Designing a nanobody against a UPF0033 domain-containing protein

The target is a UPF0033 domain-containing protein, shown here as the chain used for modelling: MEDYEITETLDVTGQNCPMPVVKTKQAVDELDAGAVLEVLATDPGSVSDLGGWAETTDGVELLDQDADEADGRYTHYVRKTE
The starting nanobody, which serves as the first template: QVQLVESGGGLVQAGGSLRLSCAVSGRALKPFFIGWFRQAPGKEREFVATIIWSDGRLLYADSVKGRFTISRDTAKNMVFLQMNSLKIEDTALYYCAVLAFYYDEDSGQNKSDIYWGQGTQVTVSS

Predicted structure:
Amino acid sequence: MEDYEITETLDVTGQNCPMPVVKTKQAVDELDAGAVLEVLATDPGSVSDLGGWAETTDGVELLDQDADEADGRYTHYVRKTE
Amino acid sequence: QVQLVESGGGLVQAGGSLRLSCAVSGRALKPFFIGWFRQAPGKEREFVATIIWSDGRLLYADSVKGRFTISRDTAKNMVFLQMNSLKIEDTALYYCAVLAFYYDEDSGQNKSDIYWGQGTQVTVSS
Repeated sequence: MEDYEITETLDVTGQNCPMPVVKTKQAVDELDAGAVLEVLATDPGSVSDLGGWAETTDGVELLDQDADEADGRYTHYVRKTE
Repeated sequence: QVQLVESGGGLVQAGGSLRLSCAVSGRALKPFFIGWFRQAPGKEREFVATIIWSDGRLLYADSVKGRFTISRDTAKNMVFLQMNSLKIEDTALYYCAVLAFYYDEDSGQNKSDIYWGQGTQVTVSS
């Protein structure tokens, strides 16, 4: 696991697809290179959706995803890499 | 260039129906989703309905479930929103939007962007 500091937290809990991806894309666009966005979600679809979005988009990197299936909580860590 | 052009808005009485269309034109892109959003005066833009392109999931905001249906015609590059049982609260400017991937030849990178249409007005009267 990389050591990184979180620059900003985006709370998209209670929001379903496509809103976690929309909000993450918008937030990352406003960040400086090297910044790390922590994304808090409750939509289980966010795991595959954010993963697919990040894998296909140059200039962003999905550092980690933490799924708490019992509580329906998902945390995504996205770096703007430029 | 990618352009989204909405049509089908208008004035309708409460309880009535409208069908919105979104024509997607321009260069080929790989959509992540294509969907509908709306914005009423003095309010933030809100999600209405979407099609997730990779698996075909249809998703709706709670406020429109059972009344609105999103569909697509891939052959015509069109997305539709059938709006039934319209309420005064549905009055808004309706936008088609796509989050899509494309290869940017100038930078040599695969990018993603959200493209918005200009909007089509839906006004529901009592």
Every structure and every change in binding described here was predicted by computation, not measured at the bench.

For Phe32Tyr/Thr50Met/Arg57Met, predicted binding to the target is lower. Phe32, in CDR1, lies against the target's Val21 and Asp49; as Tyr it hydrogen-bonds to Asp49 instead. In CDR2, Thr50 rests on the target's Pro18, and Met there reaches Cys17 as well. Arg57, also in CDR2, forms a salt bridge with Asp49, while Met57 finds no steady partner. Losing that pairing of opposite charges probably contributes, though the three swaps are not separated. The starting design remains the template.

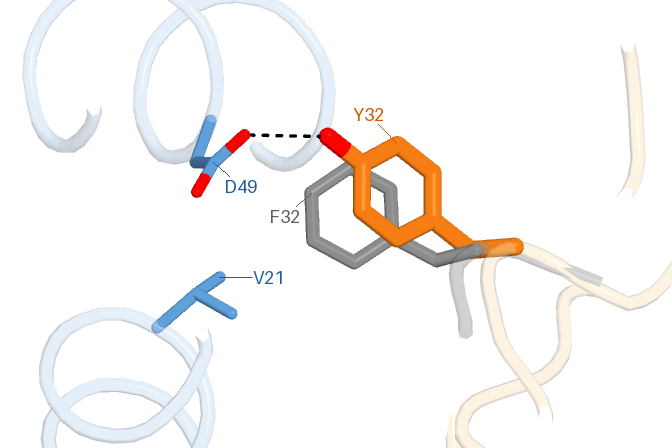
Phe32Tyr beside the target's Val21 and Asp49, with the old side chain in gray, the new one in orange and the target's residues in blue. Here and below, any dashes link polar atoms that lie close in one sampled model; the text follows the consensus of the predictions, so the two can differ.

When Asp113Pro/Ile114Thr is introduced into the template, predicted binding to the target declines. Both positions are in CDR3. Asp113 forms a salt bridge with the target's Lys25, and Ile114 packs against Val22 and Lys25. Pro113 and Thr114 each make only marginal contact with Lys25, and the neighboring Ser112 loses its backbone hydrogen bond to the same lysine. Leu99 moves onto Lys25, which is evidently not enough to compensate. A likely factor is that proline has no charge to offer Lys25. The template is unchanged.

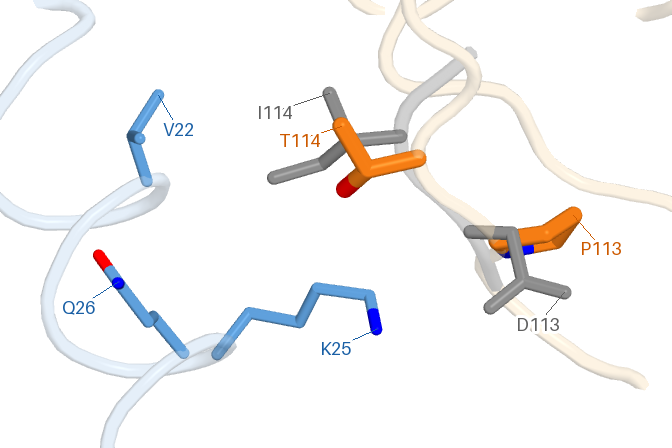
Asp113Pro and Ile114Thr beside the target's Val22, Lys25 and Gln26.

Introducing Phe32Met/Leu59Tyr/Gln109Arg into the binder raises its predicted affinity for the target. Met32 keeps the CDR1 contacts with Val21 and Asp49 and adds the target's Trp53. In CDR2, Tyr59 sits on Cys17, just as Leu59 did. In CDR3, Gln109 touches only Asp58, whereas Arg109 touches Asp58 and also forms a salt bridge with Glu82. Ser112 gives up its packing on Thr57. The new charge pair is a reasonable part of the explanation, but nothing here isolates it from the other two swaps. All three are carried forward into a new template.

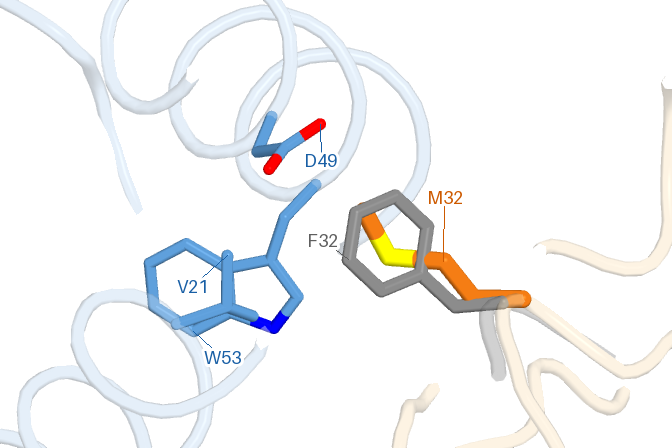
Phe32Met beside the target's Val21, Asp49 and Trp53.

If I had to sum up Leu99Ala/Asn110Thr/Ser112Asp in a word, it'd be worse, and by a large predicted margin. All three residues belong to CDR3. In the template, Leu99 grazes the target's Val21 and Trp53, Asn110 is held to Asp58 by backbone hydrogen bonds, and Ser112 bonds to Lys25 through its backbone and to Trp53 and Thr57 through its side chain. The candidate's binding arrangement can't be modelled with confidence, so there are no new contacts to read and no way to assign blame. The template stays.

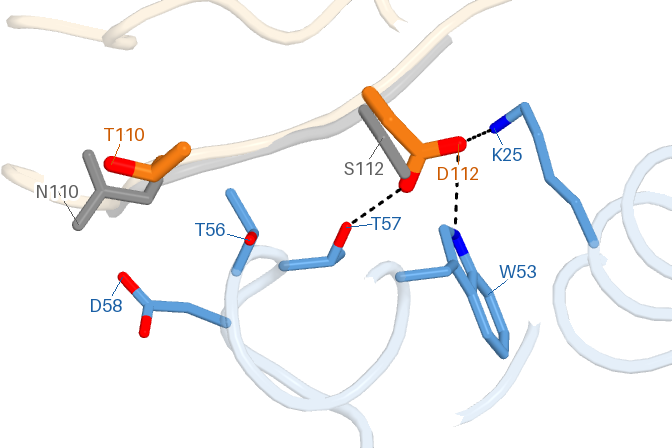
Asn110Thr and Ser112Asp beside the target's Lys25, Trp53, Thr56, Thr57 and Asp58.

For Leu99Phe/Phe101Val, predicted binding to the target is lower. Both swaps are in CDR3. Phe99 makes fuller contact than Leu99, settling on Val21, Lys25 and Trp53. Phe101 packs on the target's Trp53 and Thr56, but Val101 keeps only Thr56. Elsewhere, Met32 loses Val21 and Asp49, and Ser112 loses its hydrogen bond to Thr57. The smaller, non-aromatic Val101 may fill the space by Trp53 less well, though Phe99 could equally be disturbing its neighbors. The template is kept.

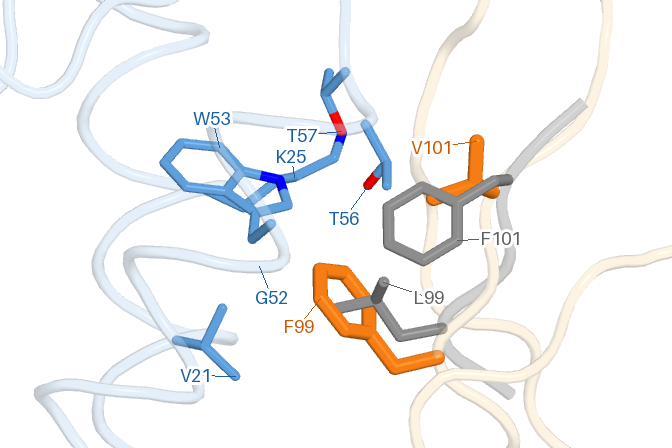
Leu99Phe and Phe101Val beside the target's Val21, Lys25, Gly52, Trp53, Thr56 and Thr57.

When Asn110Ala/Ile114Phe is introduced into the template, predicted binding to the target declines sharply. Yet Ala110 keeps the backbone hydrogen bonds to Asp58, and Phe114 packs on Val22 and Lys25 just as Ile114 does. Even the one other change, binder Asp113 no longer sitting close to the like-charged Asp29 of the target, ought to be mildly helpful. The contacts simply don't account for so large a drop. Neither swap is taken up.

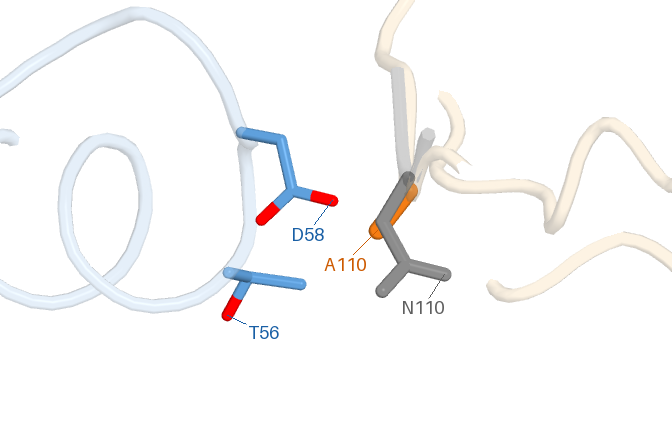
Asn110Ala beside the target's Thr56 and Asp58.

Introducing Tyr59Asn/Lys111Arg into the binder keeps its predicted affinity for the target about the same. Tyr59 packs on Cys17 from CDR2; Asn59 instead uses its side chain to hydrogen-bond to the backbone of Cys17. In CDR3, Lys111 and Arg111 both make only glancing contact with Thr57. A polar contact seems to stand in for the lost packing at position 59, and residue 111 keeps its positive charge. With no gain, the template is left alone.

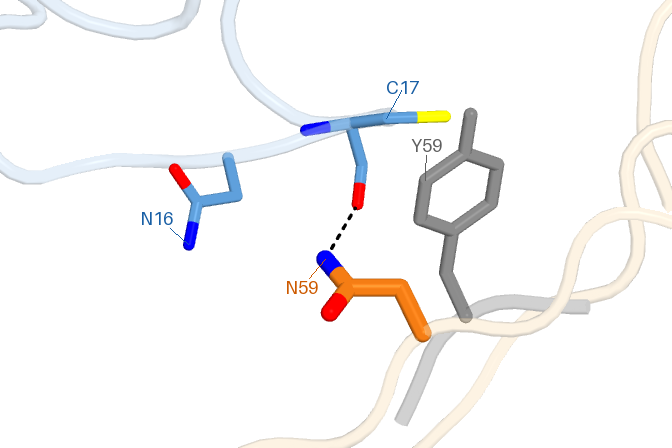
Tyr59Asn beside the target's Asn16 and Cys17.

If I had to sum up Tyr59Leu/Ile114Val in a word, it'd be worse, according to the prediction. Leu59 still packs on Cys17. In CDR3, Ile114 sits firmly against Val22 and Lys25, while Val114 only brushes them. Leu99 picks up Val21 and Val22 without rescuing the candidate. Valine is smaller than isoleucine, so weaker packing at 114 is a fair suspicion, although the loss of the aromatic ring at 59 may matter too. The template is retained.

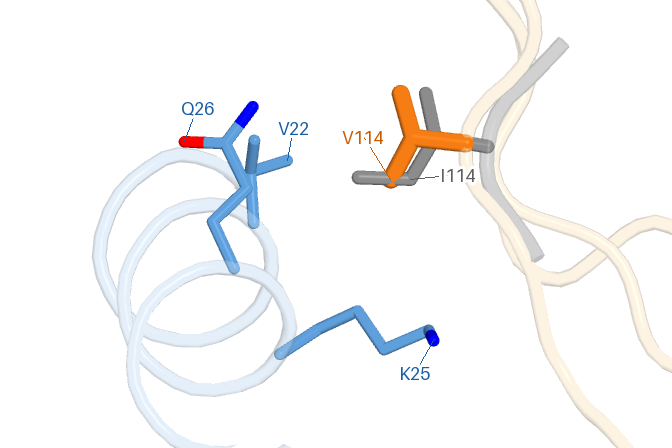
Ile114Val beside the target's Val22, Lys25 and Gln26.

For Arg57Tyr/Ile114Trp, predicted binding to the target is much lower. Arg57 makes only slight contact with Asp49 in this template, and Ile114 packs on Val22 and Lys25. The model of the candidate is too uncertain to show where Tyr57 or Trp114 would go. Trp is far bulkier than Ile and may not fit at 114, but that is a guess, and the swap at 57 is tangled up with it. The template doesn't change.

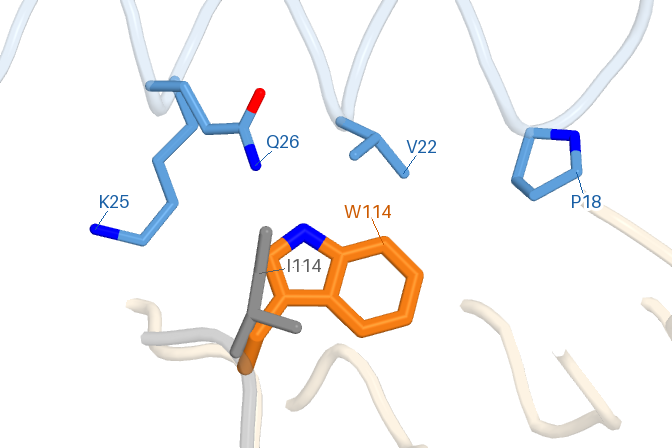
Ile114Trp beside the target's Pro18, Val22, Lys25 and Gln26.

When Phe101Leu/Ser112Phe is introduced into the template, predicted binding to the target declines by a wide margin. Within CDR3, Leu101 barely meets Thr56, where Phe101 covers both Trp53 and Thr56. Phe112 packs on those same two residues but gives up Ser112's hydrogen bonds to Lys25, Trp53 and Thr57. The surroundings shift as well: Arg109 trades its salt bridge with Glu82 for one with Asp58, Asn110 loses a backbone bond to Asp58, and Met32 leaves Val21. Phenylalanine's side chain can't replace serine's polar bonds, which likely costs something. The template stands.

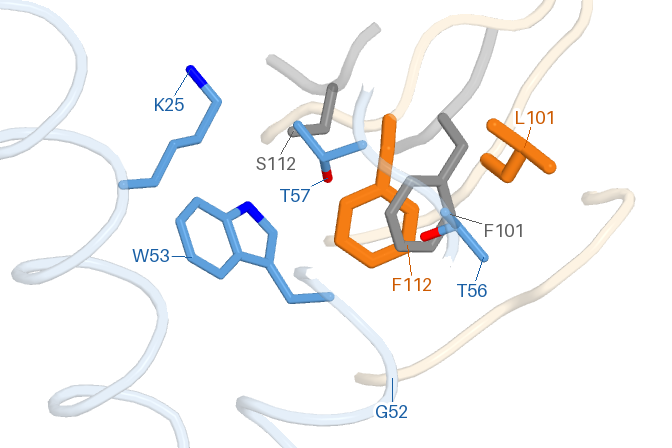
Phe101Leu and Ser112Phe beside the target's Lys25, Gly52, Trp53, Thr56 and Thr57.

Introducing Phe33Trp/Phe101Thr into the binder greatly lowers its predicted affinity for the target. In CDR1, Phe33 packs on Pro18 and Val22, and the larger Trp33 adds Val21. In CDR3, Thr101 holds Thr56 but lets go of Trp53. Met32 swaps Val21 for Gly52, Thr50 gains Cys17, and Ser112 loses its backbone bond to Lys25. Giving up an aromatic ring beside Trp53 is a plausible cost, but Trp33 is not cleared of blame. The template carries on as before.

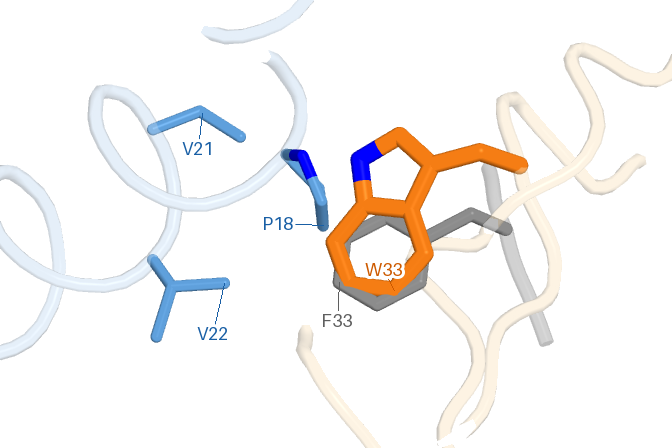
Phe33Trp beside the target's Pro18, Val21 and Val22.

If I had to sum up Phe33Trp/Ile52Leu in a word, it'd be worse, again as a prediction. On paper almost nothing moves: Trp33 packs on Pro18 and Val22 as Phe33 does, and in CDR2 Leu52 packs on Cys17 as Ile52 does. These contacts give no reason for the loss, and the pair can't be split from this candidate alone. The template remains in place.

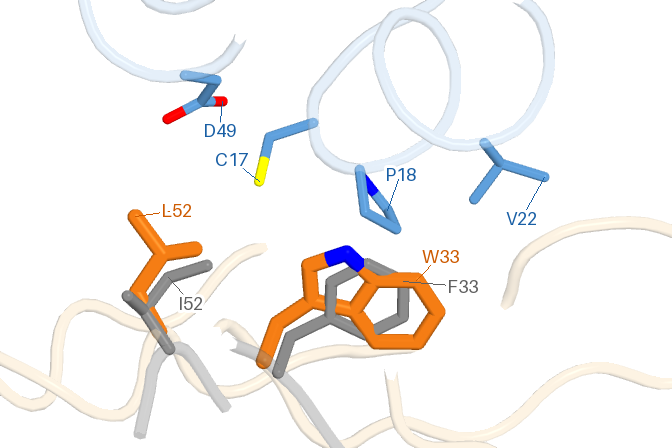
Phe33Trp and Ile52Leu beside the target's Cys17, Pro18, Val22 and Asp49.

For Phe33Ile/Tyr59Gln, predicted binding to the target is lower. Ile33 holds Pro18 but loses Val22. Gln59 still packs on Cys17. Ser112 gains packing on Thr57 and Ile114 gains Gln26, neither of which makes up the difference. Ile is smaller than Phe and has no ring, so it may cover this greasy patch less completely; the change at 59 could also contribute. The template is not replaced.

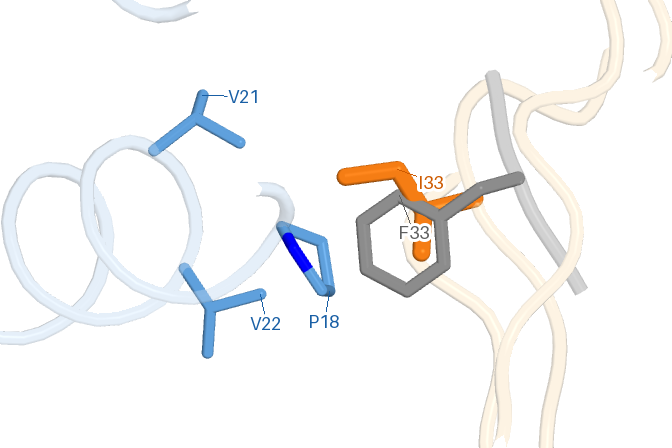
Phe33Ile beside the target's Pro18, Val21 and Val22.

When Asn110Arg/Ser112Asp is introduced into the template, predicted binding to the target improves. Arg110 keeps the backbone hydrogen bonds to Asp58 and adds one to Thr57, while its side chain forms a salt bridge with Asp58 and a hydrogen bond to the backbone of Glu55. Asp112 keeps Ser112's bonds to Lys25, Trp53 and Thr57 and adds a salt bridge with Lys25. Both new side chains face an opposite charge, which probably helps. Ser112Asp also appeared in the failed candidate with Ala99 and Thr110, so its value seems to depend on its company. Both swaps join the template.

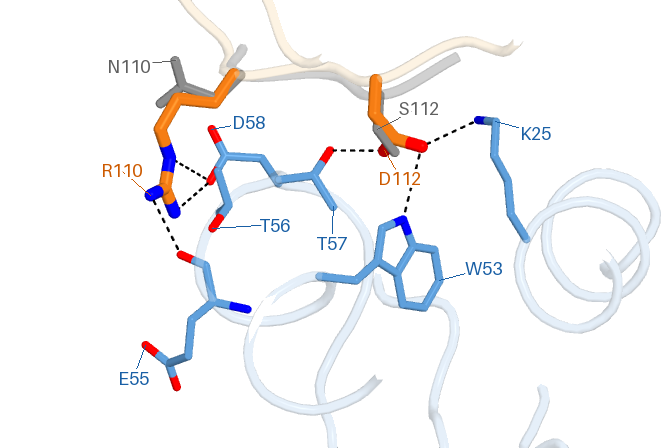
Asn110Arg and Ser112Asp beside the target's Lys25, Trp53, Glu55, Thr56, Thr57 and Asp58.

Introducing Arg57Lys/Tyr59Thr into the binder lowers its predicted affinity for the target. In this template Arg57 forms a salt bridge with Asp49; Lys57, though also positive, makes no steady contact. Tyr59 packs on Cys17, which Thr59 hardly reaches. Two CDR2 contacts fade together, and the smaller size of Thr is one likely reason, but their shares are unknown. The template is untouched.

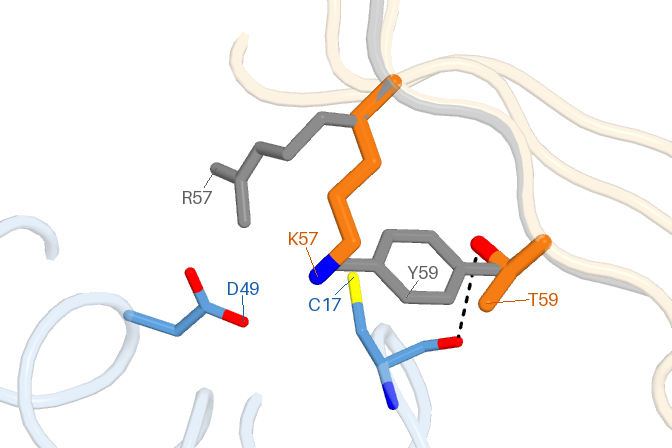
Arg57Lys and Tyr59Thr beside the target's Cys17 and Asp49.

If I had to sum up Ile52Leu/Tyr59Phe in a word, it'd be better, at least as predicted. Phe59 packs on Cys17 as Tyr59 does, without the hydroxyl. Leu52 loses Ile52's contact with Cys17, while nearby Phe33 gains Cys17 and releases Val22. A fully nonpolar ring may suit the spot by Cys17 slightly better, but the contacts hardly settle it. Ile52Leu was also part of a losing pair with Trp33, so it isn't reliably good or bad. Both swaps enter the template.

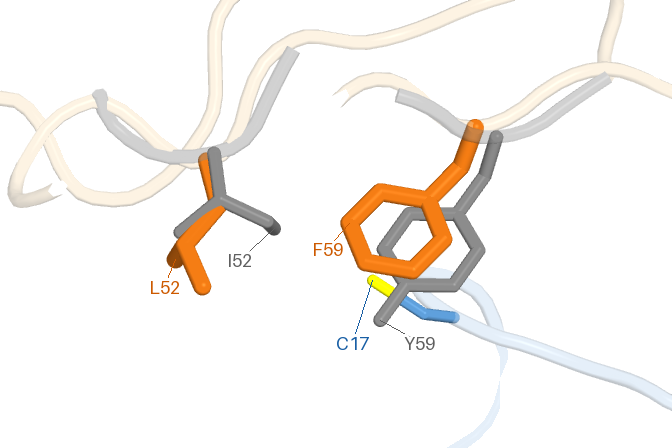
Ile52Leu and Tyr59Phe beside the target's Cys17.

For Phe59Met/Phe101Thr, predicted binding to the target is far lower. The template has Phe59 on Cys17 and Phe101 on Trp53, Thr56 and Thr57. Both aromatic rings go at once, and no trustworthy arrangement of the complex emerges. Losing that much aromatic surface is a plausible cause, without showing which ring matters more. The template holds.

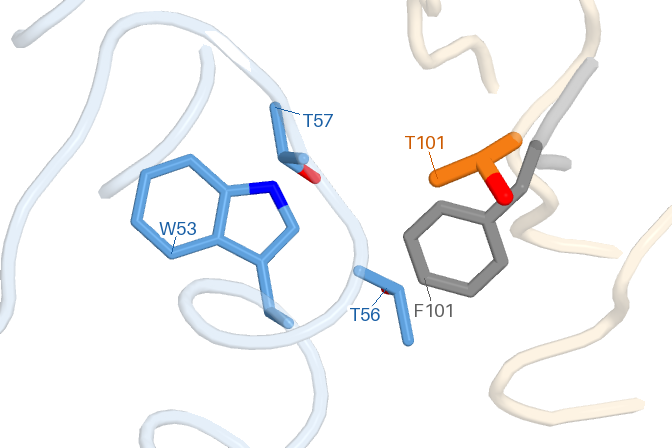
Phe101Thr beside the target's Trp53, Thr56 and Thr57.

When Phe101Gly/Arg110Ser is introduced into the template, predicted binding to the target declines severely. Gly101 has no side chain to cover Trp53, Thr56 and Thr57, and Ser110 lacks the charge that Arg110 pairs with Asp58. Once more the modelled complex is too uncertain to trace contacts, so the two losses can't be weighed separately. The template is not altered.

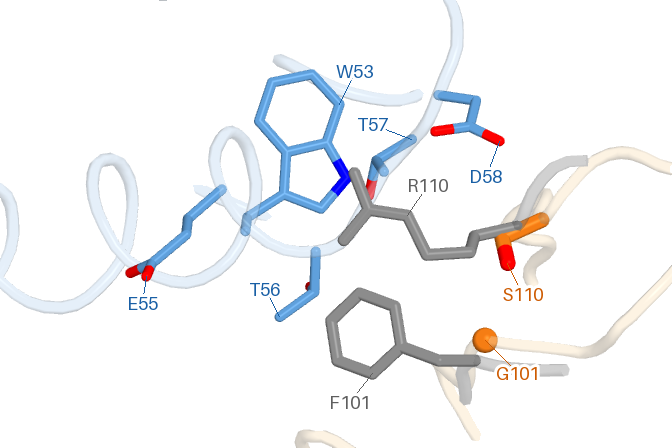
Phe101Gly and Arg110Ser beside the target's Trp53, Glu55, Thr56, Thr57 and Asp58.

The last template is therefore the best design overall, and its predicted binding is far stronger than the starting nanobody's. It differs from the start by Phe32Met, Ile52Leu, Leu59Phe, Gln109Arg, Asn110Arg and Ser112Asp, and its modelled interface is a confident one.

Final design: QVQLVESGGGLVQAGGSLRLSCAVSGRALKPMFIGWFRQAPGKEREFVATILWSDGRLFYADSVKGRFTISRDTAKNMVFLQMNSLKIEDTALYYCAVLAFYYDEDSGRRKDDIYWGQGTQVTVSS

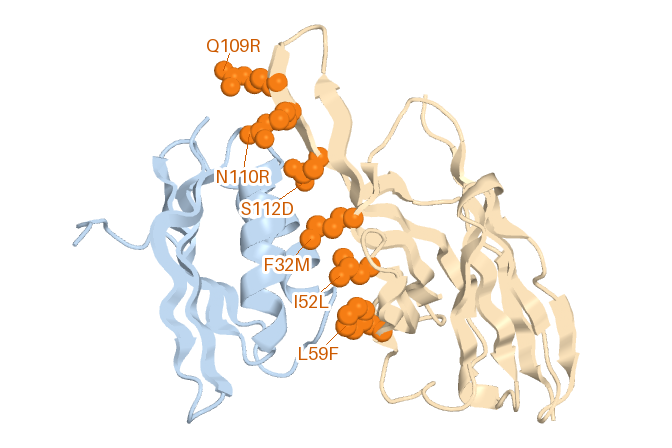
The whole modelled complex, with the target in pale blue, the binder in pale orange and the side chains that differ from the start as orange spheres.

What this target wants, as far as the predictions go, is a greasy, largely aromatic surface flanked by well-placed charges. Since every candidate combined swaps, these are patterns rather than proofs. The clearest is Phe101 against Trp53 and Thr56: Val, Leu, Thr and Gly all appear only in losing candidates. Phe33 should also stay, since Trp and Ile fare no better there. Position 59, over Cys17, favors an aromatic ring, Phe or Tyr; Asn is tolerated, while Leu, Gln, Thr and Met accompany losses. Met at 32 suits the area around Val21, Asp49 and Trp53.

The charges should answer the target's own. The predictions favor Arg109 toward Glu82, Arg110 toward Asp58 and Asp112 toward Lys25, with the caution that Asp112 fails alongside Ala99 and Thr110. Arg57, near Asp49, is best kept, as Met, Tyr and Lys all come with losses. Asp113 is also worth keeping, on the thinner evidence of a single losing pair with Pro.

Ile114 looks sensitive to size and polarity: Thr, Val, Phe and Trp all sit in losing candidates. Avoid trimming Phe101, placing a bulky nonpolar group at 112, or swapping Arg110 for a small side chain.